Mutating a minibinder against TsaE

The target is the tRNA threonylcarbamoyladenosine biosynthesis protein TsaE from Pseudomonadota.

Target sequence: MNKELVLSSLDETKQLAEKIASFLTEENDYPISIHLSGDLGTGKTTLVKEILNCLGIENFINSPTFTLIEPYETNDLKIFHIDLYRVEKITELSSIGLEEYLQEANSISFIEWPEKGSGFLKEPDIAISLDHHGETTRKCEVQTSLGLNL

Starting binder sequence: MLTAAEAAERLIAIAENTPDKIEATFELDDLYYAWKQSQKEAGVNDPEDHRAIEELHYWLVKVRLNQ

Here is the predicted structure of the unmutated complex.
């Protein structure tokens, strides 16, 4: 599936998050990897947090520092929110054992700035791209081989 | 046109004063984009200003979403 969406409001972003979360709670072949691309200010992190909220993750254990990997758990799923924005060298990814996180059974990984992991990361199961489409509107492209329907 | 200093003040104000965290991040994103567009339209390209506002925006979004 390859779908292009225009997100004109907070409600439309929440509706997209609900559809993705609903799909992720169905019976799937885990692990599932989700790449989110787009510049700063396109709403990638917000979309991830809305998806996590729909999965029942409302109380985060927060670090005052920026960490590469934020782990969560709900029911029998492990969820990793990964932000590669500050990664400068690909060897940093092997040093933190990122590959082991991505191979974890019954897991879902949300990877922001996946291009920073080019040559290390495998092809995603779901690719989400966010761009500006005017001052307050976003264009969102979703590509997946899974049975997600938007 | 907003200067970098004015943009920084407004970003911080949004982060401090908008009660709903998701609404706050949308407002932070919109202001950041509007500032970038205003710099481009004015032909202003100061790399240190862009880096400073980019880092501030990144930090404020992360902090707000983790409250």
């Amino acid at each position: 599936m390859n779908k292009e969406l225009v997100l004109s409001s907070l409600d439309e972003t929440k509706q997209l998050a609900e559809k993705i979360a609903s799909f992720l709670t169905e019976e799937n072949d885990y692990p599932i990897s989700i790449h989110l691309s787009g510049d700063l200010g396109t709403g990638k992190t917000t979309l991830v947090k809305e998806i996590l909220n729909c999965l029942g993750i409302e109380n985060f254990i927060n670090s005052p520092t920026f960490t590469l990997i934020e782990p969560y758990e709900t029911n029998d799923l492990k969820i990793f929110h990964i932000d590669l924005y500050r990664v400068e060298k690909i060897t940093e990814l092997s040093s933190i054992g990122l590959e082991e996180y991505l191979q974890e059974a019954n897991s879902i990984s949300f990877i922001e700035w996946p291009e920073k992991g080019s040559g290390f990361l495998k092809e995603p199961d779901i690719a989400i791209s966010l761009d500006h489409h005017g001052e307050t509107t976003r264009k969102c492209e979703v590509q997946t081989s899974l049975g997600l329907n938007l | 046109m907003l200067t970098a200093a004015e943009a920084a003040e407004r970003l911080i104000a949004i982060a401090e004063n908008t009660p709903d965290k998701i609404e706050a991040t949308f407002e932070l994103d919109d202001l950041y984009y509007a500032w970038k567009q205003s710099q481009k339209e004015a032909g202003v390209n100061d790399p240190e200003d862009h880096r400073a506002i980019e880092e501030l925006h990144y930090w404020l979004v992360k902090v707000r979403l983790n409250q």

All structures, and all verdicts on whether a mutation strengthens, weakens or maintains binding, come from computation rather than measurement.

1. What does Ile22Val + Gln37Arg + Val61Thr do to the starting binder, our first reference? The calculation strongly disfavors it, and no reliable complex emerges. In the reference, Ile22 on binder helix 2 rests against target Leu10, Thr46 and Glu50, while binder Gln37 and Val61 make no consistent target contact. The shorter valine is a tempting culprit, but any of the three mutations could be responsible.

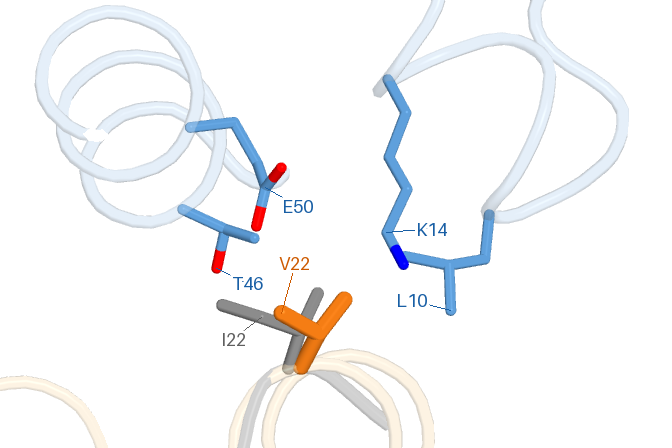
Ile22Val overlaid on the reference pose, with the old side chain gray, the new one orange, and target Leu10, Lys14, Thr46 and Glu50 blue. Only one of the repeated predictions is pictured each time, with dashes for its possible hydrogen bonds; the text goes by what most predictions agree on, which may be fewer bonds.

2. How does Ile22Phe + Tyr58Asp + Lys62Pro fare? It too is strongly disfavored, with no dependable binding pose. On binder helix 3, Tyr58 originally hydrogen-bonds to target Asp83, and Lys62 forms salt bridges with target Asp83 and Glu112. Aspartate would bring negative charge to this acidic patch, while proline removes a positive charge and tends to break helices. Both are plausible liabilities, though the bulkier Phe22 may also contribute.

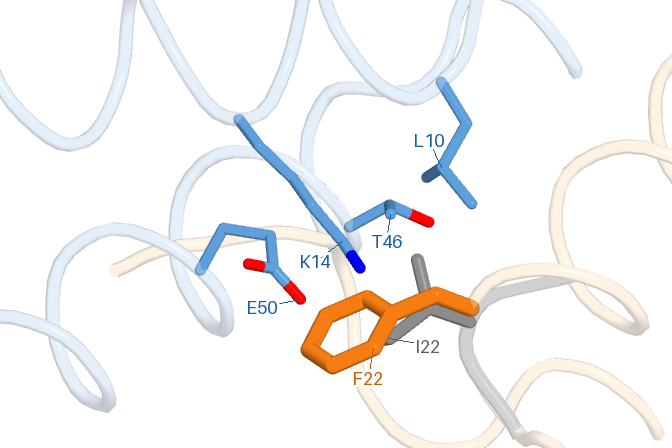
Ile22Phe placed on the reference pose beside target Leu10, Lys14, Thr46 and Glu50.

3. What follows from Glu27Leu + Arg64Tyr? This mutant is strongly favored by the calculation and becomes the reference. Neither position, on helices 2 and 3 respectively, contacts the target consistently before or after. Elsewhere, binder Ile22 trades target Leu10 and Thr46 for Lys49, and binder Glu23 reaches target Leu10. Binder Thr25 meets target Thr45 but loses its hydrogen bond to Thr46. The helices may sit a little differently, but direct contacts do not explain the gain.

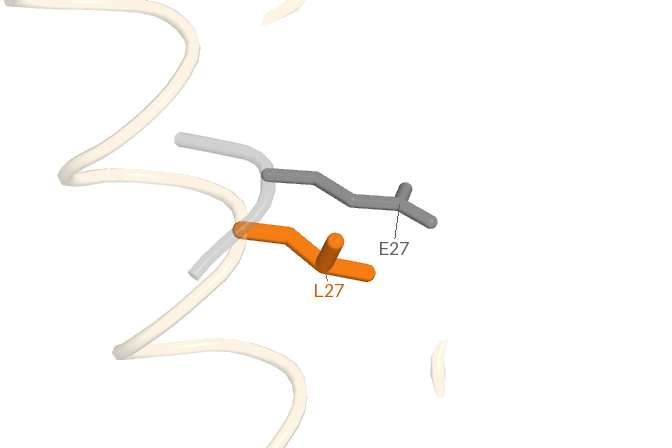
Glu27Leu, with no target residue near enough to be drawn.

4. How does Ile22Val + Asp29Tyr compare with the new reference? It is heavily disfavored, and the binder cannot be placed with confidence. Binder Asp29, on helix 2, lies against target Gly41 in the reference and hydrogen-bonds to the backbone of Gly43. A tyrosine ring may be too large for such a close approach to this loop, although its effect is not separated from that of Val22.

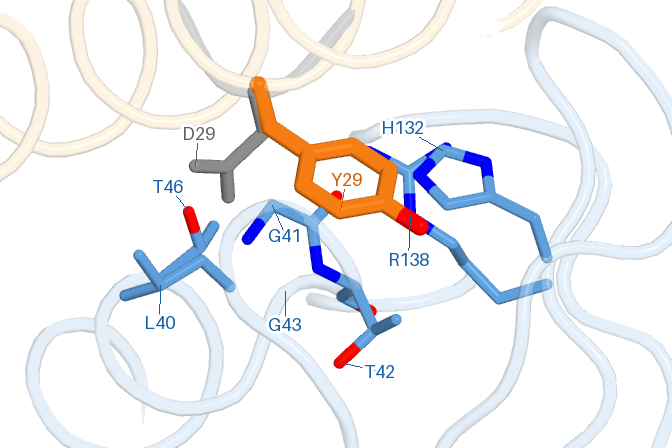
Asp29Tyr overlaid on the reference pose near target Gly41, Gly43, Thr46 and Arg138.

5. What is the effect of Phe26Trp + His57Phe? The calculation is essentially indifferent, so the reference stays. On binder helix 2, Trp26 keeps the contacts with target Ser9, Leu10 and Thr46 and adds Arg138. On helix 3, Phe57 settles against target Leu40 and Gly41, which histidine only grazes. Binder Asp29 meanwhile loses its bond to target Gly43. Extra contact does not automatically improve predicted binding.

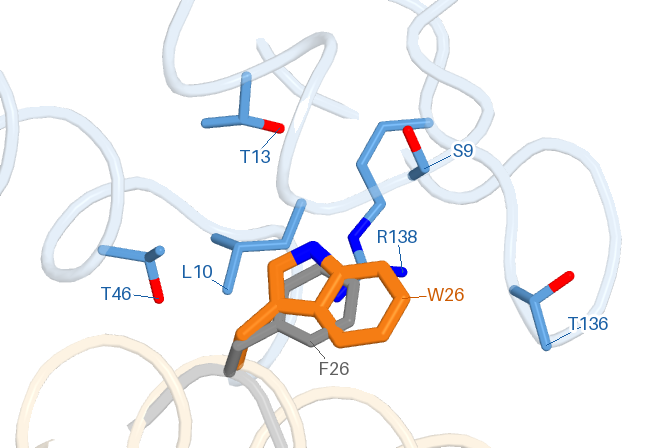
Phe26Trp among target Ser9, Leu10, Thr46 and Arg138.

6. What happens with Tyr33Trp + Leu65Phe? The pair is disfavored by a wide margin. Trp33, on binder helix 2, retains target His132 and Glu135 but loses tyrosine's contact with Gly134. Phe65, on helix 3, only brushes target Lys49, as leucine does, and binder Asn66 loses its hydrogen bond to that lysine. The larger side chains find no new partners, though these modest changes do not fully explain so large a drop.

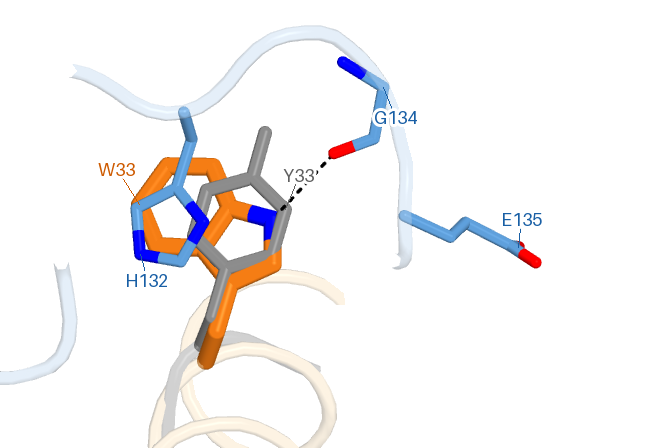
Tyr33Trp beside target His132, Gly134 and Glu135.

7. How is Glu55Tyr + Lys62Leu judged? The calculation strongly disfavors this helix 3 pair. Binder Tyr55 touches target Arg86 but cannot reproduce glutamate's salt bridge. Binder Leu62 still touches target Asp83, without lysine's salt bridges to Asp83 and Glu112 or its hydrogen bond to Thr45. Stripping these charged groups of their partners probably costs more than a new bond from binder Thr25 to target Lys49 repays.

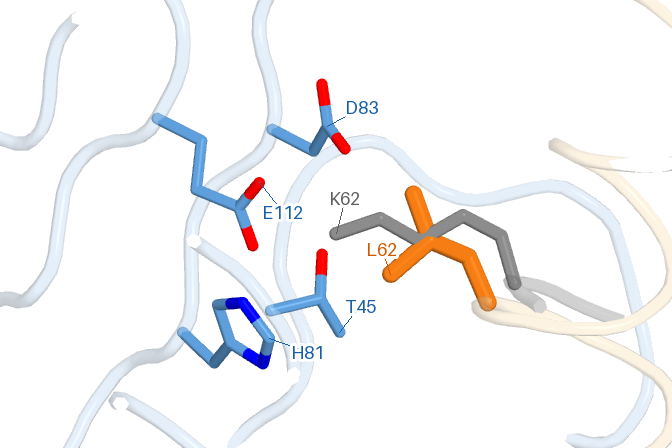
Lys62Leu with target Thr45, His81, Asp83 and Glu112.

8. Where does Phe26Ile + Lys62Glu stand? It is sharply disfavored and yields no trustworthy complex. Binder Glu62 would face target Asp83 and Glu112 with a like charge, presumably turning attraction into repulsion. Binder Ile26 also gives up the aromatic ring that lies against target Ser9, Leu10 and Thr46, so the blame may be shared.

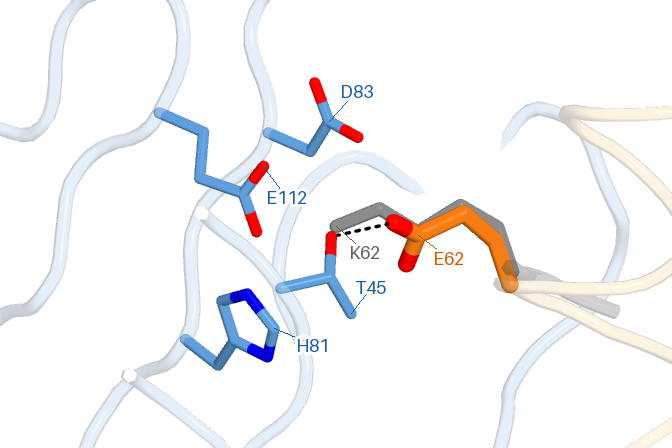
Lys62Glu with target Thr45, His81, Asp83 and Glu112.

9. What comes of Glu23Lys + Glu54Ser? It is neither favored nor disfavored, and the reference is kept. Lys23, on binder helix 2, touches target Leu10 just as glutamate does, suggesting that this contact depends little on charge. Ser54, on helix 3, retains only a glancing contact with target Leu40, at no evident net cost.

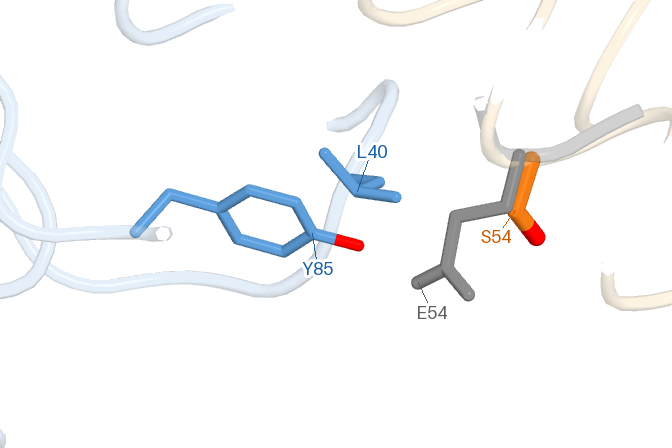
Glu54Ser next to target Leu40 and Tyr85.

10. What does the calculation make of Thr25Leu + Asp29Ile + Leu65Glu? It disfavors the mutant strongly and finds no convincing pose. In the reference, Thr25 on binder helix 2 meets target Thr45 and Thr46, and binder Asp29 bonds to the backbone of target Gly43. Two hydrophobic replacements may suit this polar surface poorly. Binder Glu65, at a position that only skims target Lys49, cannot be assessed separately.

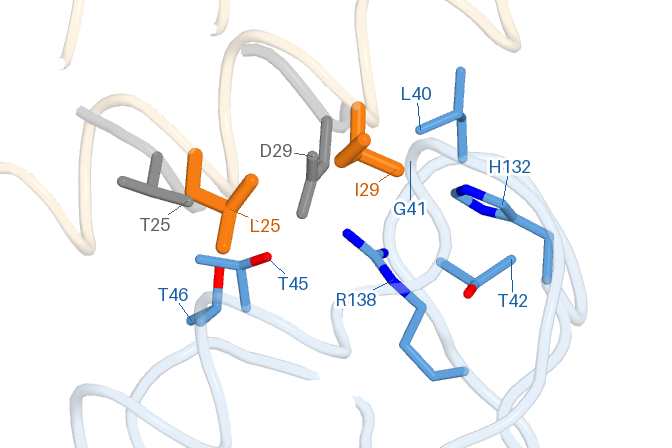
Asp29Ile + Thr25Leu placed on the reference pose near target Gly41, Thr45, Thr46 and Arg138.

11. How does Ile22Val + His57Phe perform? It is favored by the calculation and becomes the reference. Binder Val22 preserves the contacts with target Lys49 and Glu50, while binder Phe57 lies more fully against target Leu40 and Gly41. Binder Phe26 gains a backbone hydrogen bond to target Thr46, and binder Asp29 loses its bond to target Gly43. Better nonpolar packing at position 57 is a plausible reason, but mutant 5 has it with no net gain, so neither mutation earns sole credit. Since Val22 is acceptable here, its companions become the likelier problem in mutants 1 and 4.

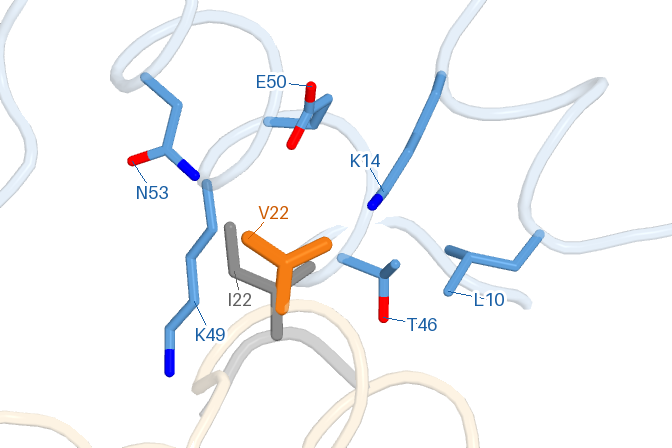
Ile22Val with target Leu10, Thr46, Lys49 and Glu50.

12. What results from Glu23Gln + Phe26Ser? The mutant is disfavored. Binder Gln23 still touches target Leu10. Binder Ser26 does too, but loses target Ser9 and Thr46, including the backbone hydrogen bond. Binder Val22 also parts from target Glu50, while binder Asp30 picks up target Thr136. Serine is probably too small to cover the surface that the ring occupies.

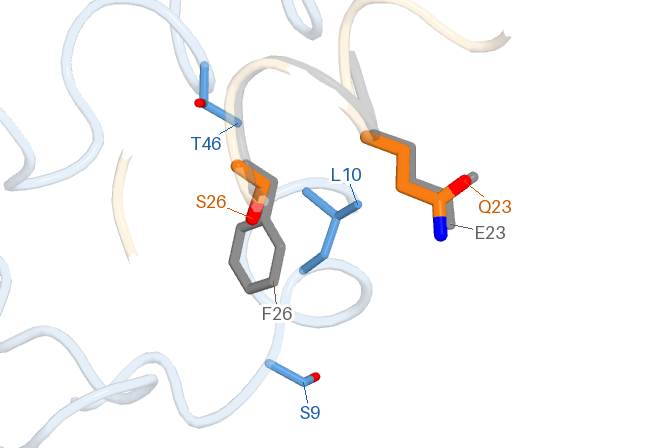
Phe26Ser + Glu23Gln beside target Ser9, Leu10 and Thr46.

13. How does Asp29Leu + Asp30Glu + Glu55Val turn out? It is heavily disfavored, leaving no reliable model of the complex. All three original binder residues have polar partners on the target: Asp29 now hydrogen-bonds to Thr46, Asp30 pairs with Arg138, and Glu55 pairs with Arg86. Leucine and valine side chains cannot make such bonds, and glutamate holds its charge farther out than aspartate. Several anchors may therefore fail together.

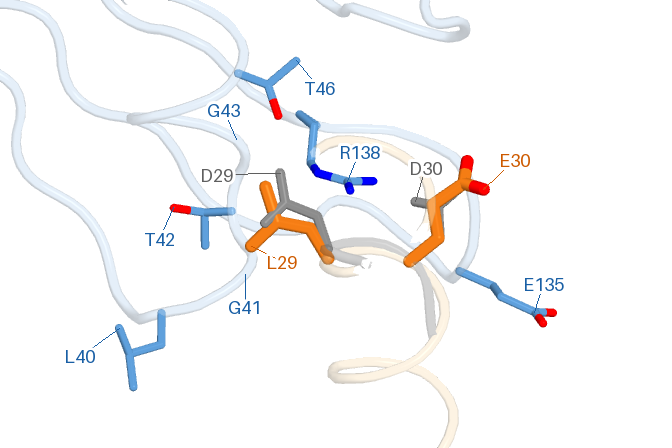
Asp29Leu + Asp30Glu overlaid on the reference pose near target Gly41, Thr46, Glu135 and Arg138.

14. What about Tyr33Glu + Glu54Leu + Phe57Leu? The calculation strongly disfavors it, and its pose is uncertain. Binder Glu33 would put an acid where a ring meets target His132 and Glu135. Binder Leu54 cannot keep glutamate's hydrogen bond to target Tyr85, and binder Leu57 offers less surface to target Leu40 and Gly41. Any of these could contribute.

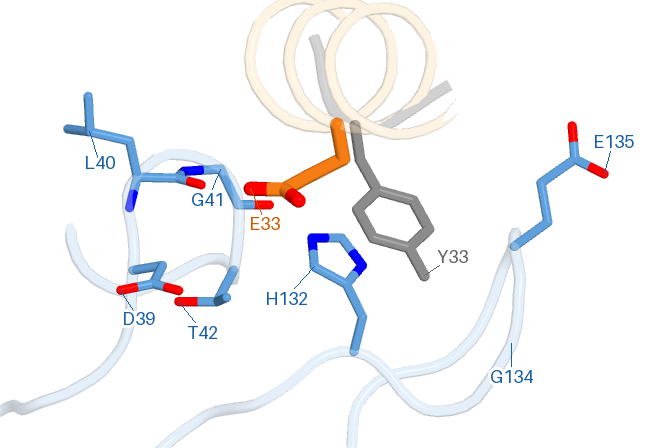
Tyr33Glu placed on the reference pose near target Leu40, His132, Gly134 and Glu135.

15. How does Val22His + Ala34Asn compare with the reference? It is disfavored by a large margin. Binder His22 keeps target Lys49 and Glu50, adds Asn53 and hydrogen-bonds to Glu50. Farther along helix 2, Asn34 reaches target Glu135. Against these gains, binder Phe26 loses its backbone bond to target Thr46. Burying polar groups can be costly, but the contacts alone do not account for this result.

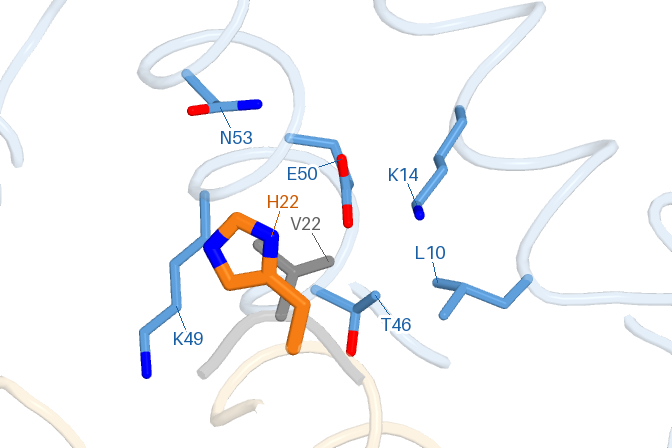
Val22His with target Thr46, Lys49, Glu50 and Asn53.

16. What is the verdict on Phe26Leu + Lys62Arg? Both mutations are conservative, yet the calculation strongly disfavors the pair. Binder Leu26 keeps target Leu10 and Thr46 but loses Ser9. Binder Arg62 retains the salt bridges to target Asp83 and Glu112 and adds one to Glu70, but loses its contact and hydrogen bond with Thr45. Lysine's particular fit, the ring at position 26, or both may matter more than an extra charge pair.

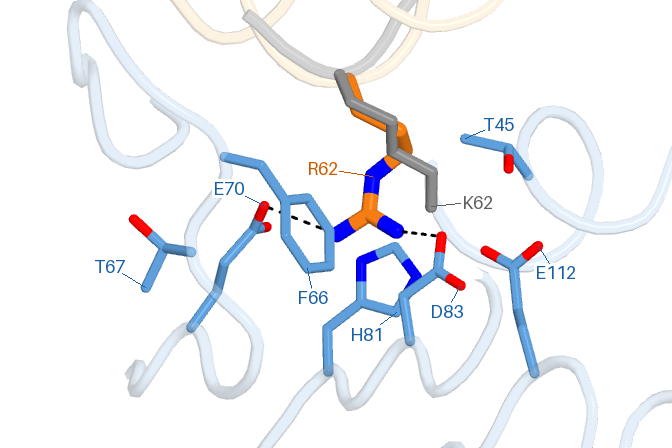
Lys62Arg among target Thr45, Glu70, Asp83 and Glu112.

17. What does Phe26Tyr + Asp30Asn + Val63Thr do? The calculation favors it, and it becomes the reference. Binder Tyr26 keeps the ring's contacts and adds hydrogen bonds to the backbone of target Leu10 and Thr136. Binder Asn30 exchanges the salt bridge with target Arg138 for a hydrogen bond and touches Glu135 and Thr136. Nearby, binder Tyr33 and Ala34 gain target Gly134 and Glu135, respectively. On helix 3, Thr63 loses valine's contact with target Phe66. The new tyrosine hydroxyl is an appealing explanation, but no mutant isolates it.

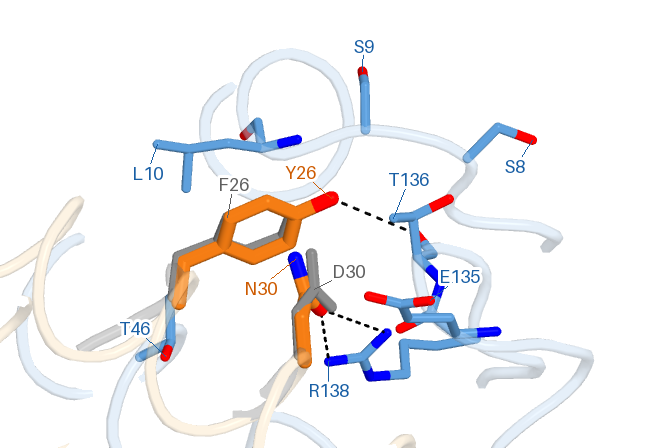
Phe26Tyr + Asp30Asn with target Ser9, Leu10, Thr46, Glu135, Thr136 and Arg138.

18. How does Asp29Tyr + Tyr58Phe fare? It is strongly disfavored, and no credible pose is found. As in mutant 4, binder Tyr29 may crowd target Gly41, and here it replaces an aspartate bonded to target Thr46. Binder Phe58 also lacks the hydroxyl with which tyrosine can bond to target Asp83. The two effects cannot be told apart.

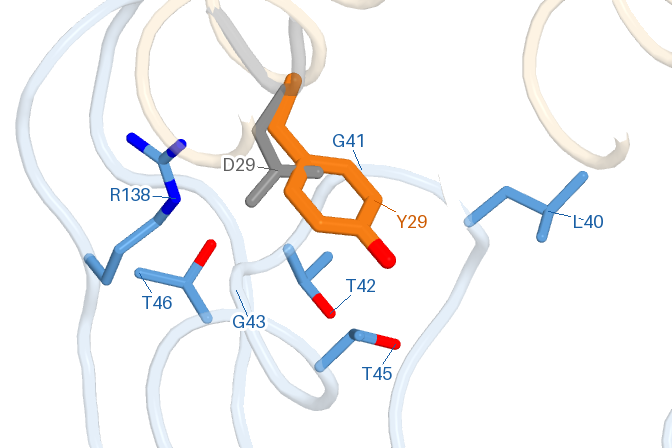
Asp29Tyr overlaid on the reference pose near target Gly41, Gly43, Thr45 and Thr46.

19. What happens with Ala34Gly + Glu54Asp? The calculation rates it about level with the reference, which is retained. Binder Gly34 only grazes target Glu135, where alanine makes fuller contact. Binder Asp54 keeps target Leu40 but loses its contact and hydrogen bond with Tyr85. Together with mutant 9, this suggests that position 54 accepts shorter polar side chains.

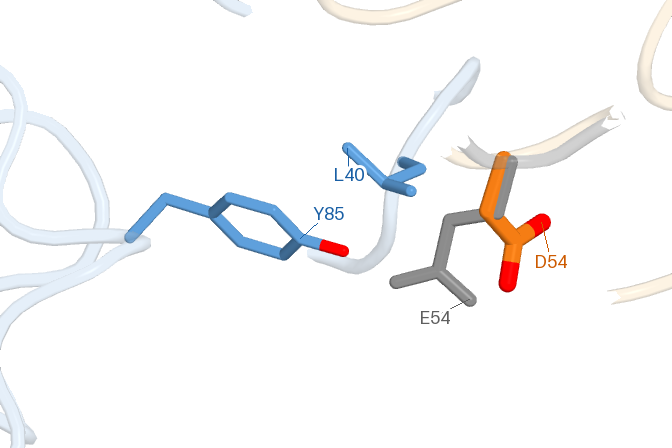
Glu54Asp next to target Leu40 and Tyr85.

The best design overall is mutant 17, which carries Ile22Val + Phe26Tyr + Glu27Leu + Asp30Asn + His57Phe + Val63Thr + Arg64Tyr. The calculation strongly favors it over the starting binder and predicts its interface with confidence.

Final binder sequence: MLTAAEAAERLIAIAENTPDKVEATYLLDNLYYAWKQSQKEAGVNDPEDHRAIEELFYWLVKTYLNQ

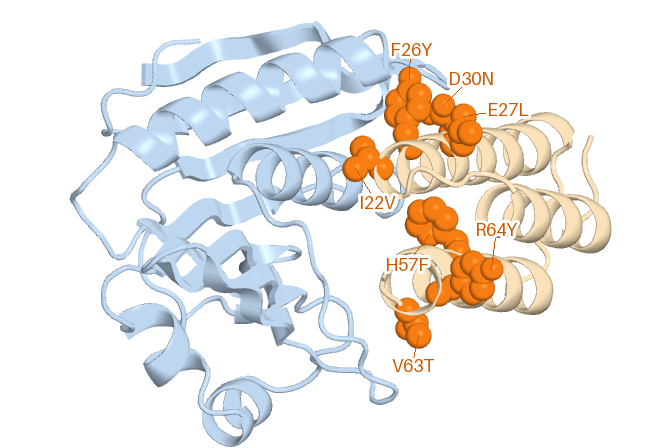
The whole final complex, with the target pale blue, the binder pale orange and the side chains that differ from the start as orange spheres.

For TsaE, the predictions favor a binder that combines aromatic packing with well-placed polar groups along two helices. On helix 2, they favor an aromatic residue at position 26 against target Ser9, Leu10 and Thr46, where tyrosine can also bond to the target backbone. The preferred design has a compact Asp29 beside target Gly41 and Thr46, Asn30 as a polar partner for target Arg138, and Tyr33 against target His132 and Glu135. Valine or isoleucine serves at position 22.

On helix 3, the predictions favor keeping Lys62 for target Asp83, Glu112 and Thr45, Tyr58 for target Asp83, and Glu55 for target Arg86, with Phe57 over target Leu40 and Gly41. Binder Leu27 and Tyr64 are favored as a pair despite making no consistent target contact, while positions 23 and 54 appear tolerant of polar substitutions.

The predictions argue against bulky or hydrophobic residues at binder position 29, losing the ring at 26, and replacing Tyr33, Glu55, Tyr58 or Lys62, the last even with arginine. Every mutant combines several mutations, so these preferences are inferences about individual positions. Across them, the calculation appears to favor matching size, charge and hydrogen bonding over simply adding contacts.